The nanobody studied here covers a mixed surface on a PARP catalytic domain-containing protein from Clupeocephala: strands bearing aromatic and aliphatic side chains, bordered by loops with many polar and acidic residues. All structures and binding outcomes below are computational predictions, and none has been measured.

Target sequence: KEFFIDEKEFFDPDYDFDFTNLSDSADCMRGNETYERPKGWYRMALKVKGKYPEGDAWLGTNGWRSNSVPGEWPVSYHGTGLEGERGIISSHYKAGDGQVYGRGIYSTPELHEAEKYSKTFTSGSTGKTYTVIMQNRINPKKRQICDKYWLIPVPEGTSADEEKRIVESSIRPYGVLIKE

Starting nanobody: QVQLQESGGGLVQPGGSLRLSCAASGFTSSIIGSGWFRQAPGKEREFVAASNRSGRRTNYADSVKGRFTISTDNAKNTVYLQMNSLNSGDTAVYYCAAETLFILKGYILIFNTYWGQGTQVTVSS

Here is the predicted structure of the unmutated complex.
Amino acid sequence: KEFFIDEKEFFDPDYDFDFTNLSDSADCMRGNETYERPKGWYRMALKVKGKYPEGDAWLGTNGWRSNSVPGEWPVSYHGTGLEGERGIISSHYKAGDGQVYGRGIYSTPELHEAEKYSKTFTSGSTGKTYTVIMQNRINPKKRQICDKYWLIPVPEGTSADEEKRIVESSIRPYGVLIKE
Amino acid sequence: QVQLQESGGGLVQPGGSLRLSCAASGFTSSIIGSGWFRQAPGKEREFVAASNRSGRRTNYADSVKGRFTISTDNAKNTVYLQMNSLNSGDTAVYYCAAETLFILKGYILIFNTYWGQGTQVTVSS
């Protein structure tokens, strides 16, 4: 009902990356955290440059590098739930109820942990099976570290508008990871 | 929305070759993979070949391995099927398919499959 199809391109193919052909390599650092590169996945990059009013520092610089740069946010992964019949995948960027470490948006720097909670989608039209994971940058000043999870708290009773503001200042997708 | 248009079908003698093309338009940056399917008269549509977005992962039906090659040209948003050593069992309407992933409001991911209209390939006996 409030679904808008964005008529403009929302992917930025110039920043796509094919991690399916990576050999083992040393981990990188992003935002003073180990960045586990998503080996075995293909990234469809999102169009995010200039999207936020404080500029692009949260995103860092492009390319392979072993060092963090000032102001960038660390990388986290967020699993997806799949709606098989209609092929709808809901992102878990909305706060859920009944979560172990409190209400909020859960993500993890550990790719395999995010994969555990992602469902596979099998296309009824072609029979192909996919898993999708969101790749994010998460604000280290806003997250709570809870074991394997980085939580952005969203208190009970937060309005929809305030929740949106919390999310946009705290956790930002920049890639959609596809594994077949 | 993604629109697909096949071309390159026709009549060919056994042992001959054809190259099919599938041009994509619309929101083509949302395509995550593409493929070819075919349907012979009185039979169900069957898988022929598939490729991921990068073109590095391909898969083929056993009946066409070694004879058919799928390839992609992302700059032209076009997928190709090179068909060699054709035989009468390859006679069919060939359909291009694209699997797409859309994002709504940055939170909702939608998978869709788009199909072309088909192109006839006839291998004369």

Numbering runs sequentially along each chain, without an antibody scheme. Every substitution is in the binder and is judged against the parent sequence, the best design so far.

## Trial 1: S30G and I108P

In CDR1, S30 grazes the target's F11 and M44, while I108 in CDR3 brushes its I88 and I89. Together, S30G and I108P are expected to hurt binding. P108 makes no lasting contact, the pose shifts, and binder L109 loses its backbone hydrogen bond to target I89. Proline may restrict the loop unfavorably.

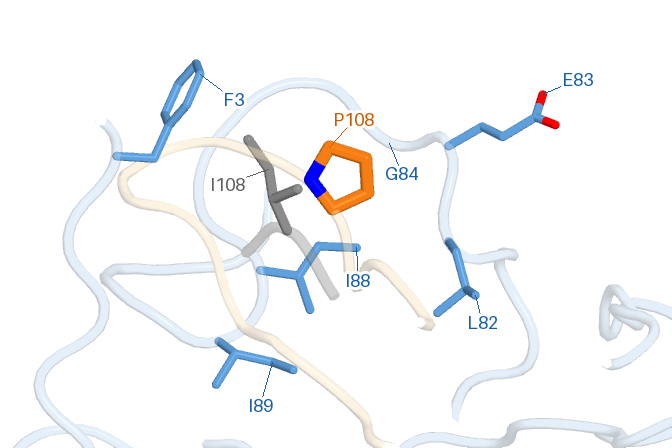
I108P near target L82, I88 and I89, with the old side chain gray, the new one orange and target residues blue. Dashes in these pictures mark polar contacts in a single prediction; the text goes by what most predictions agree on, which may be fewer bonds.

## Trial 2: I108P

I108P now comes alone, again replacing a light contact with target I88 and I89. Predicted affinity decreases, and the complex cannot be modelled reliably. The proline is thus unfavorable by itself, perhaps because it limits backbone shape and cannot donate a hydrogen bond.

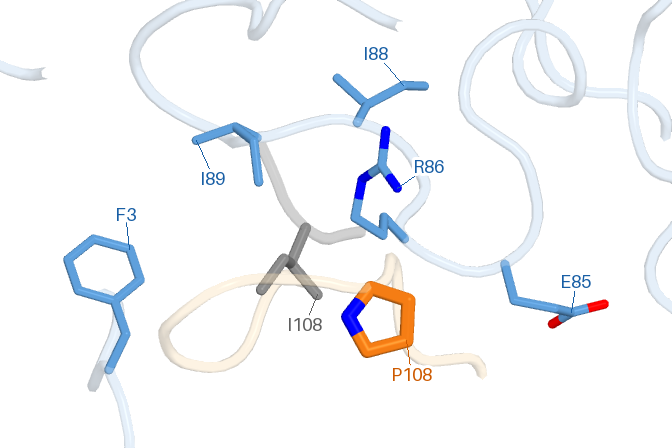
I108P beside target R86, I88 and I89.

## Trial 3: G33E and I110K

G33 in CDR1 has no consistent partner, and I110 in CDR3 only skims target G87 and I88. With G33E and I110K, the design outperforms in silico and becomes the parent sequence. In a shifted pose, E33 forms a salt bridge with target K128 and a hydrogen bond with Y130, while K110 pairs with target E2. Complementary charges at underused positions probably help, though either could dominate.

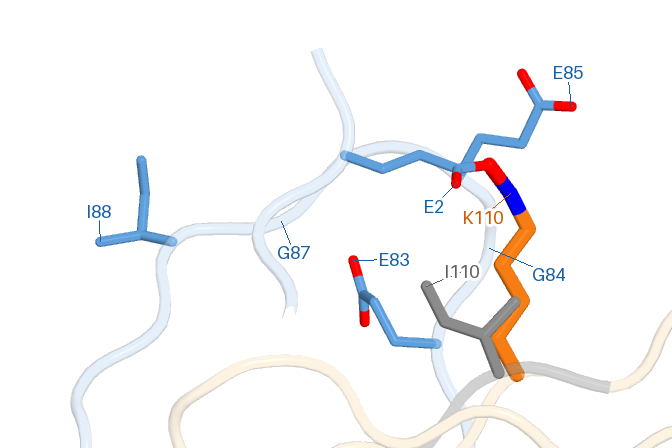
I110K with target E2, E83, G87 and I88.

## Trial 4: S54A and L109S

S54 in CDR2 rests against target Y42. L109 in CDR3 lies against target L82 and V132 and shares a backbone hydrogen bond with E83. The S54A and L109S variant is a poorer predicted binder. A54 keeps Y42 and adds D18, but the pose moves and S109 merely grazes target F121. Losing leucine's nonpolar packing is the likelier cost.

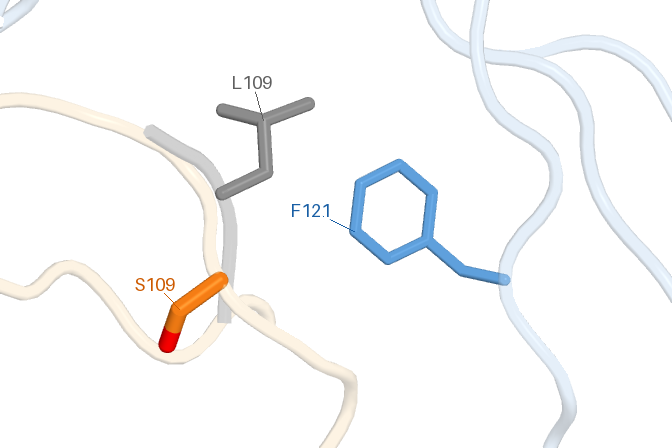
L109S near target F121, with the old binder laid onto the new pose.

## Trial 5: S29T and I103N

S29 in CDR1 lightly touches target F11, P13 and M44, while I103 in CDR3 nestles against its F10 and F11. Predicted affinity falls sharply with S29T and I103N, and no dependable pose emerges. A polar amide plausibly suits those aromatic rings badly, although the threonine may contribute.

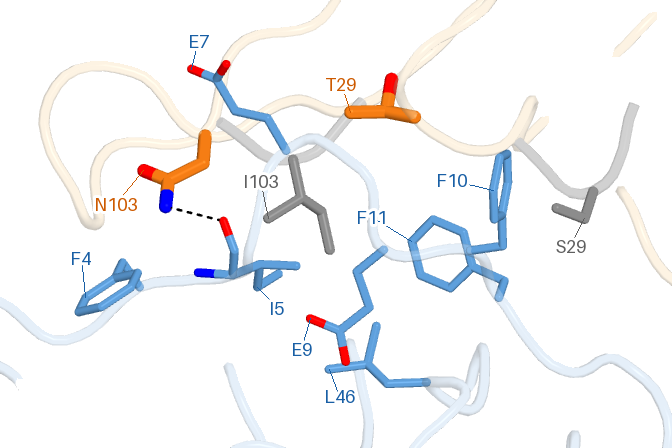
I103N and S29T, with target residues including F10, F11 and L46.

## Trial 6: S30E and G106A

S30 sits at the edge of target F11 and M44, and G106 in CDR3 makes a backbone hydrogen bond to target S90. Combining S30E and G106A underperforms in silico. E30 leans on F11 and A106 keeps its bond, so the local contacts offer little explanation. Elsewhere, binder E99 loses a hydrogen bond to target G124, and binder Y107 leaves H92.

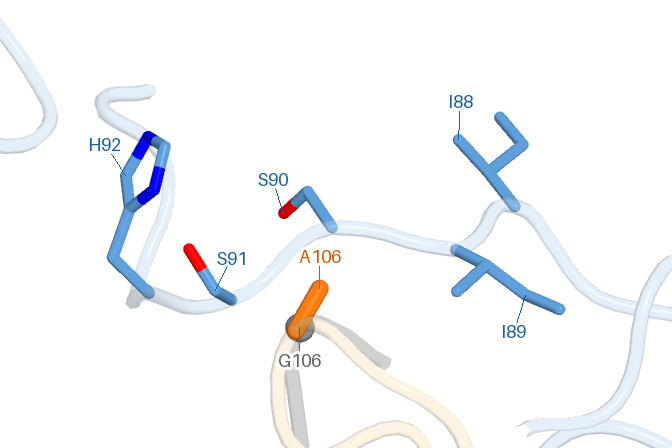
G106A beside target I89, S90 and H92.

## Trial 7: E33Y and F111V

E33 bonds with target K128 and Y130, while F111 in CDR3 contacts its L82, F121 and V132. E33Y with F111V leaves predicted affinity about the same, and the parent sequence stays. Y33 trades the salt bridge for packing against target K128, Y130 and E180, and V111 meets S123 and Y130. Gains and losses may cancel.

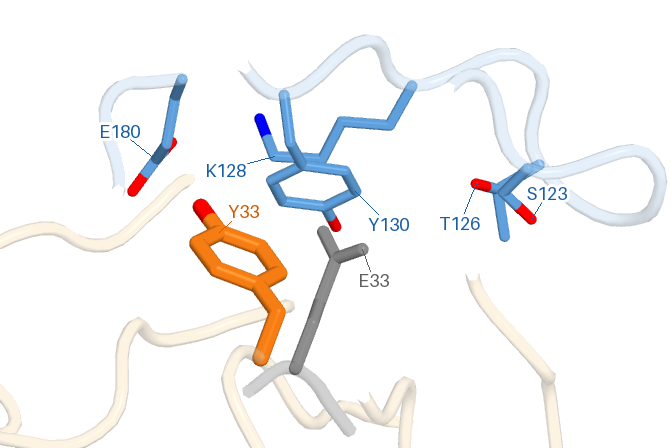
E33Y among target K128, Y130 and E180.

## Trial 8: L101M

L101 in CDR3 occupies a hydrophobic patch formed by target F11, M44 and V176. L101M gives a better predicted binder and is carried forward. Methionine touches the same residues, and some contacts elsewhere disappear, so the gain has no obvious source. Its flexible, unbranched chain may fit the patch more comfortably.

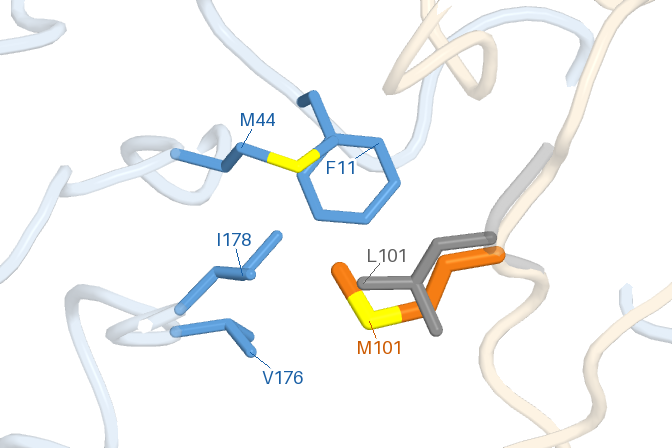
L101M with target F11, M44, V176 and I178.

## Trial 9: F102L and F111L

In CDR3, F102 lies against target F10, and F111 against target L82 and F121. Introducing F102L and F111L is expected to hurt. L102 finds no stable partner, and L111 keeps F121 but loses L82. The smaller side chains probably fail to span the same surface.

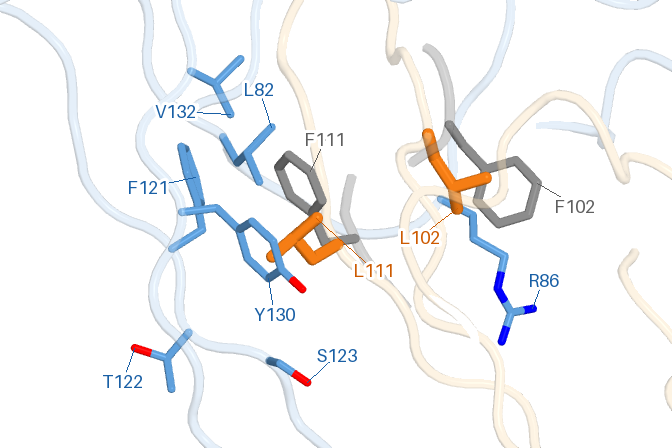
F111L and F102L, with target residues including L82, F121 and V132.

## Trial 10: R57S and F111L

R57 in CDR2 hydrogen-bonds to target T20, while F111 touches target L82 and F121. With R57S and F111L, predicted affinity decreases. S57 bonds to target E180 instead, and L111 again loses L82. That repeated loss casts suspicion on the leucine, without isolating it.

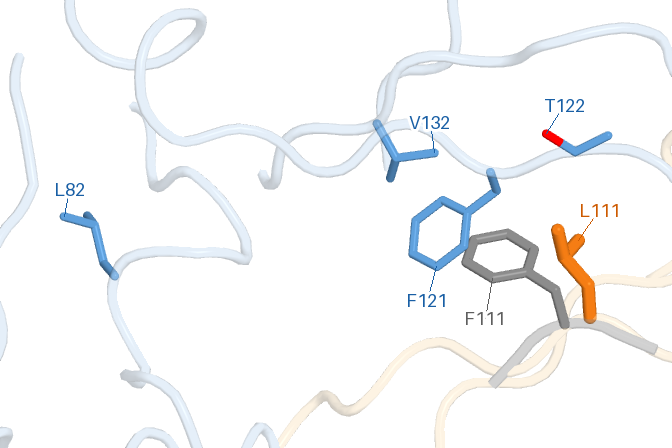
F111L near target L82, F121 and V132.

## Trial 11: S30D and F111Y

S30 now rests on target F11, and F111 on target L82 and F121. S30D plus F111Y makes a far poorer predicted binder. D30 gains a salt bridge to target K8, but the pose shifts, Y111 loses L82, and binder I32 leaves target F121 and I178. A new charge pair seemingly cannot repay the disturbed hydrophobic packing.

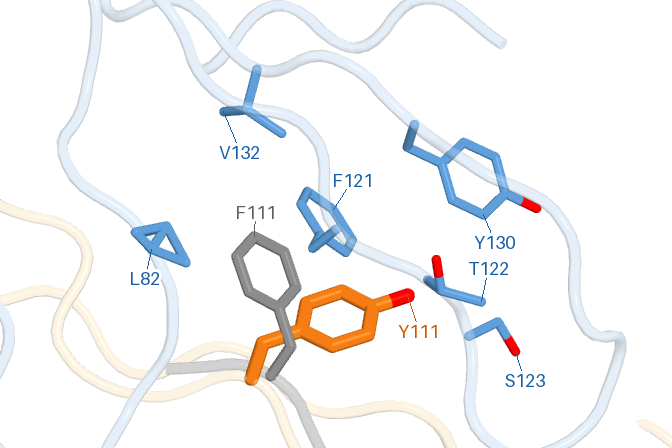
F111Y near target L82, F121 and Y130.

## Trial 12: F102Y and L109Y

F102 contacts target F10, while L109 sits against target T80 and V132. The design carrying F102Y and L109Y underperforms badly in silico. Y102 loses F10 and only brushes target I5, whereas Y109 keeps its partners and adds M134. The added hydroxyls or bulk may fit poorly, though the contacts hardly explain so large a drop.

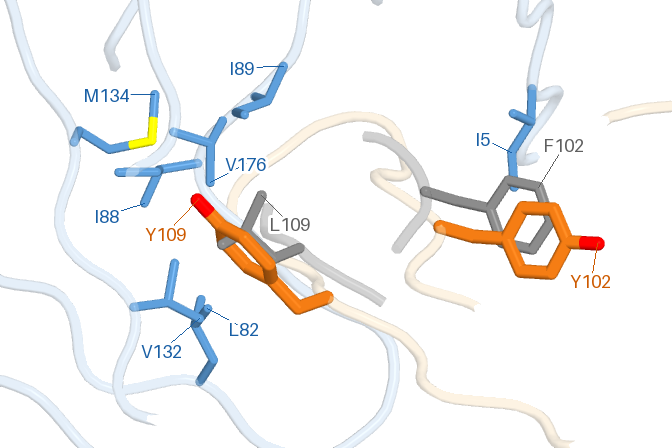
L109Y and F102Y, with target I5, V132 and M134 among the residues drawn.

## Trial 13: R57H and Y107M

R57 bonds to target T20. Y107 in CDR3 hydrogen-bonds to target K51 and lies against M134 and P173. R57H with Y107M is expected to hurt. H57 keeps T20 and adds D18, while M107 retains P173 and reaches T80 and Y93 but loses K51 and M134. Tyrosine's combination of ring and hydroxyl may be what is missed.

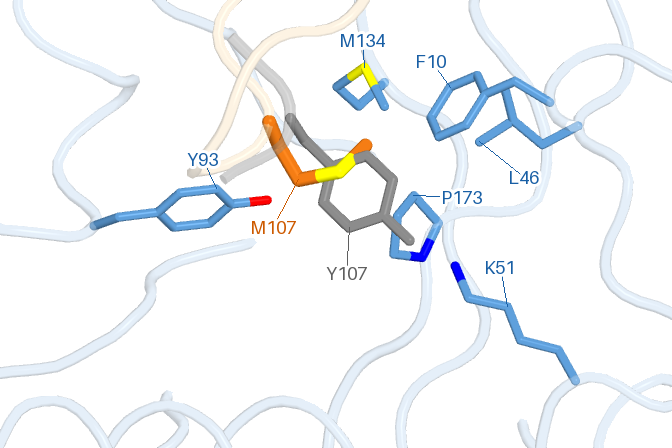
Y107M with target K51, Y93, M134 and P173.

## Trial 14: R57S and K105P

R57 again starts bonded to target T20, and K105 in CDR3 skims target F3, I5 and S90. With R57S and K105P, predicted affinity increases, and both enter the parent sequence. S57 bonds to target E180, while P105 settles against F3 and may steady the loop. Binder E33 loses its salt bridge but gains a hydrogen bond to target S123. Since R57S also appeared in trial 10, its partner substitution seems to matter.

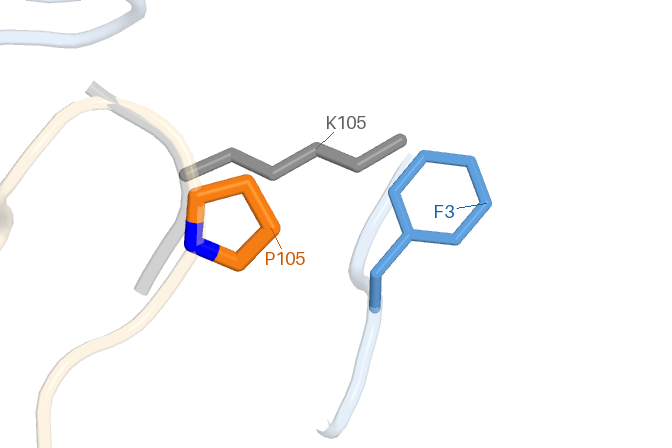
K105P beside target F3.

## Trial 15: I103T and L109H

I103 lies against target F10 and F11. L109 contacts target L82 and V132, with a backbone hydrogen bond to G81. I103T and L109H together underperform in silico. T103 only grazes the target, and H109 keeps V132 and finds other partners but loses L82. As in earlier trials, more polar side chains seem ill suited to these positions.

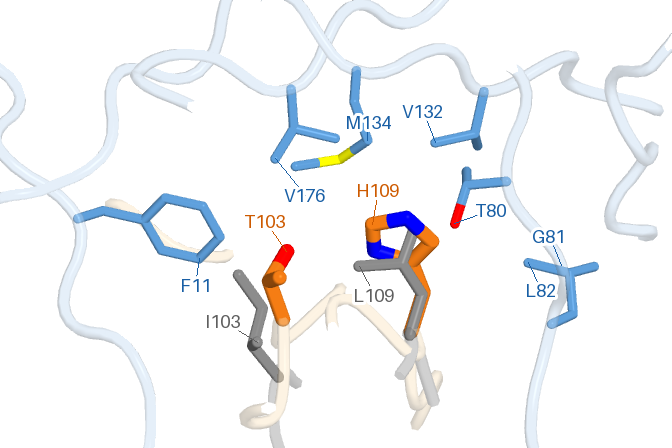
L109H and I103T, with target F11, T80, L82 and V132.

## Trial 16: S30G and I32Y

In CDR1, S30 touches target F11, and I32 contacts target M44, F121 and I178. S30G with I32Y yields a better predicted binder, and both are kept. G30 makes only faint contact, while Y32 holds the isoleucine's partners and adds Y130. Binder F27 reaches target F11, and binder E33 regains its salt bridge with K128. The larger ring probably fills the patch better, though glycine may help too.

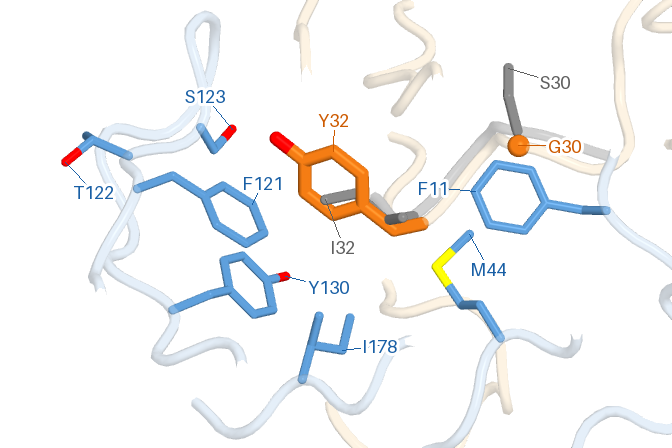
I32Y and S30G, with target M44, F121, Y130 and I178.

## What the target wants

The best design combines S30G, I32Y, G33E, R57S, L101M, K105P and I110K. It is a far better predicted binder than the start, with a confidently modelled interface.

Final nanobody: QVQLQESGGGLVQPGGSLRLSCAASGFTSGIYESGWFRQAPGKEREFVAASNRSGRSTNYADSVKGRFTISTDNAKNTVYLQMNSLNSGDTAVYYCAAETMFILPGYILKFNTYWGQGTQVTVSS

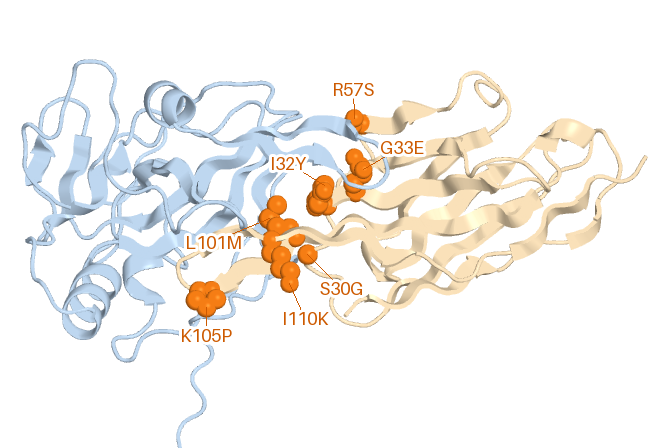
The whole final complex, with the target pale blue, the binder pale orange and side chains that differ from the start as orange spheres.

The predictions favor broad hydrophobic coverage. Binder Y32 and M101 cover target M44 and F121, I103 meets target F11, and L109 and F111 lie against target L82. L109 also anchors CDR3 through backbone hydrogen bonds to target G81 and E83, while binder Y107 offers a ring to target M134 and a hydroxyl to K51.

Around this core, the models favor matched polar groups: binder E33 at target K128 and Y130, E99 along the target's S123 to S125 loop, R56 at target D18, and S57 at target E180.

They argue against proline at binder position 108, although it is accommodated at 105. Polar replacements at 103 and 109, acids at 30, and leucine or tyrosine at 102 and 111 also appear only in poorer predicted binders. These were all tested in pairs, so the individual warnings remain tentative.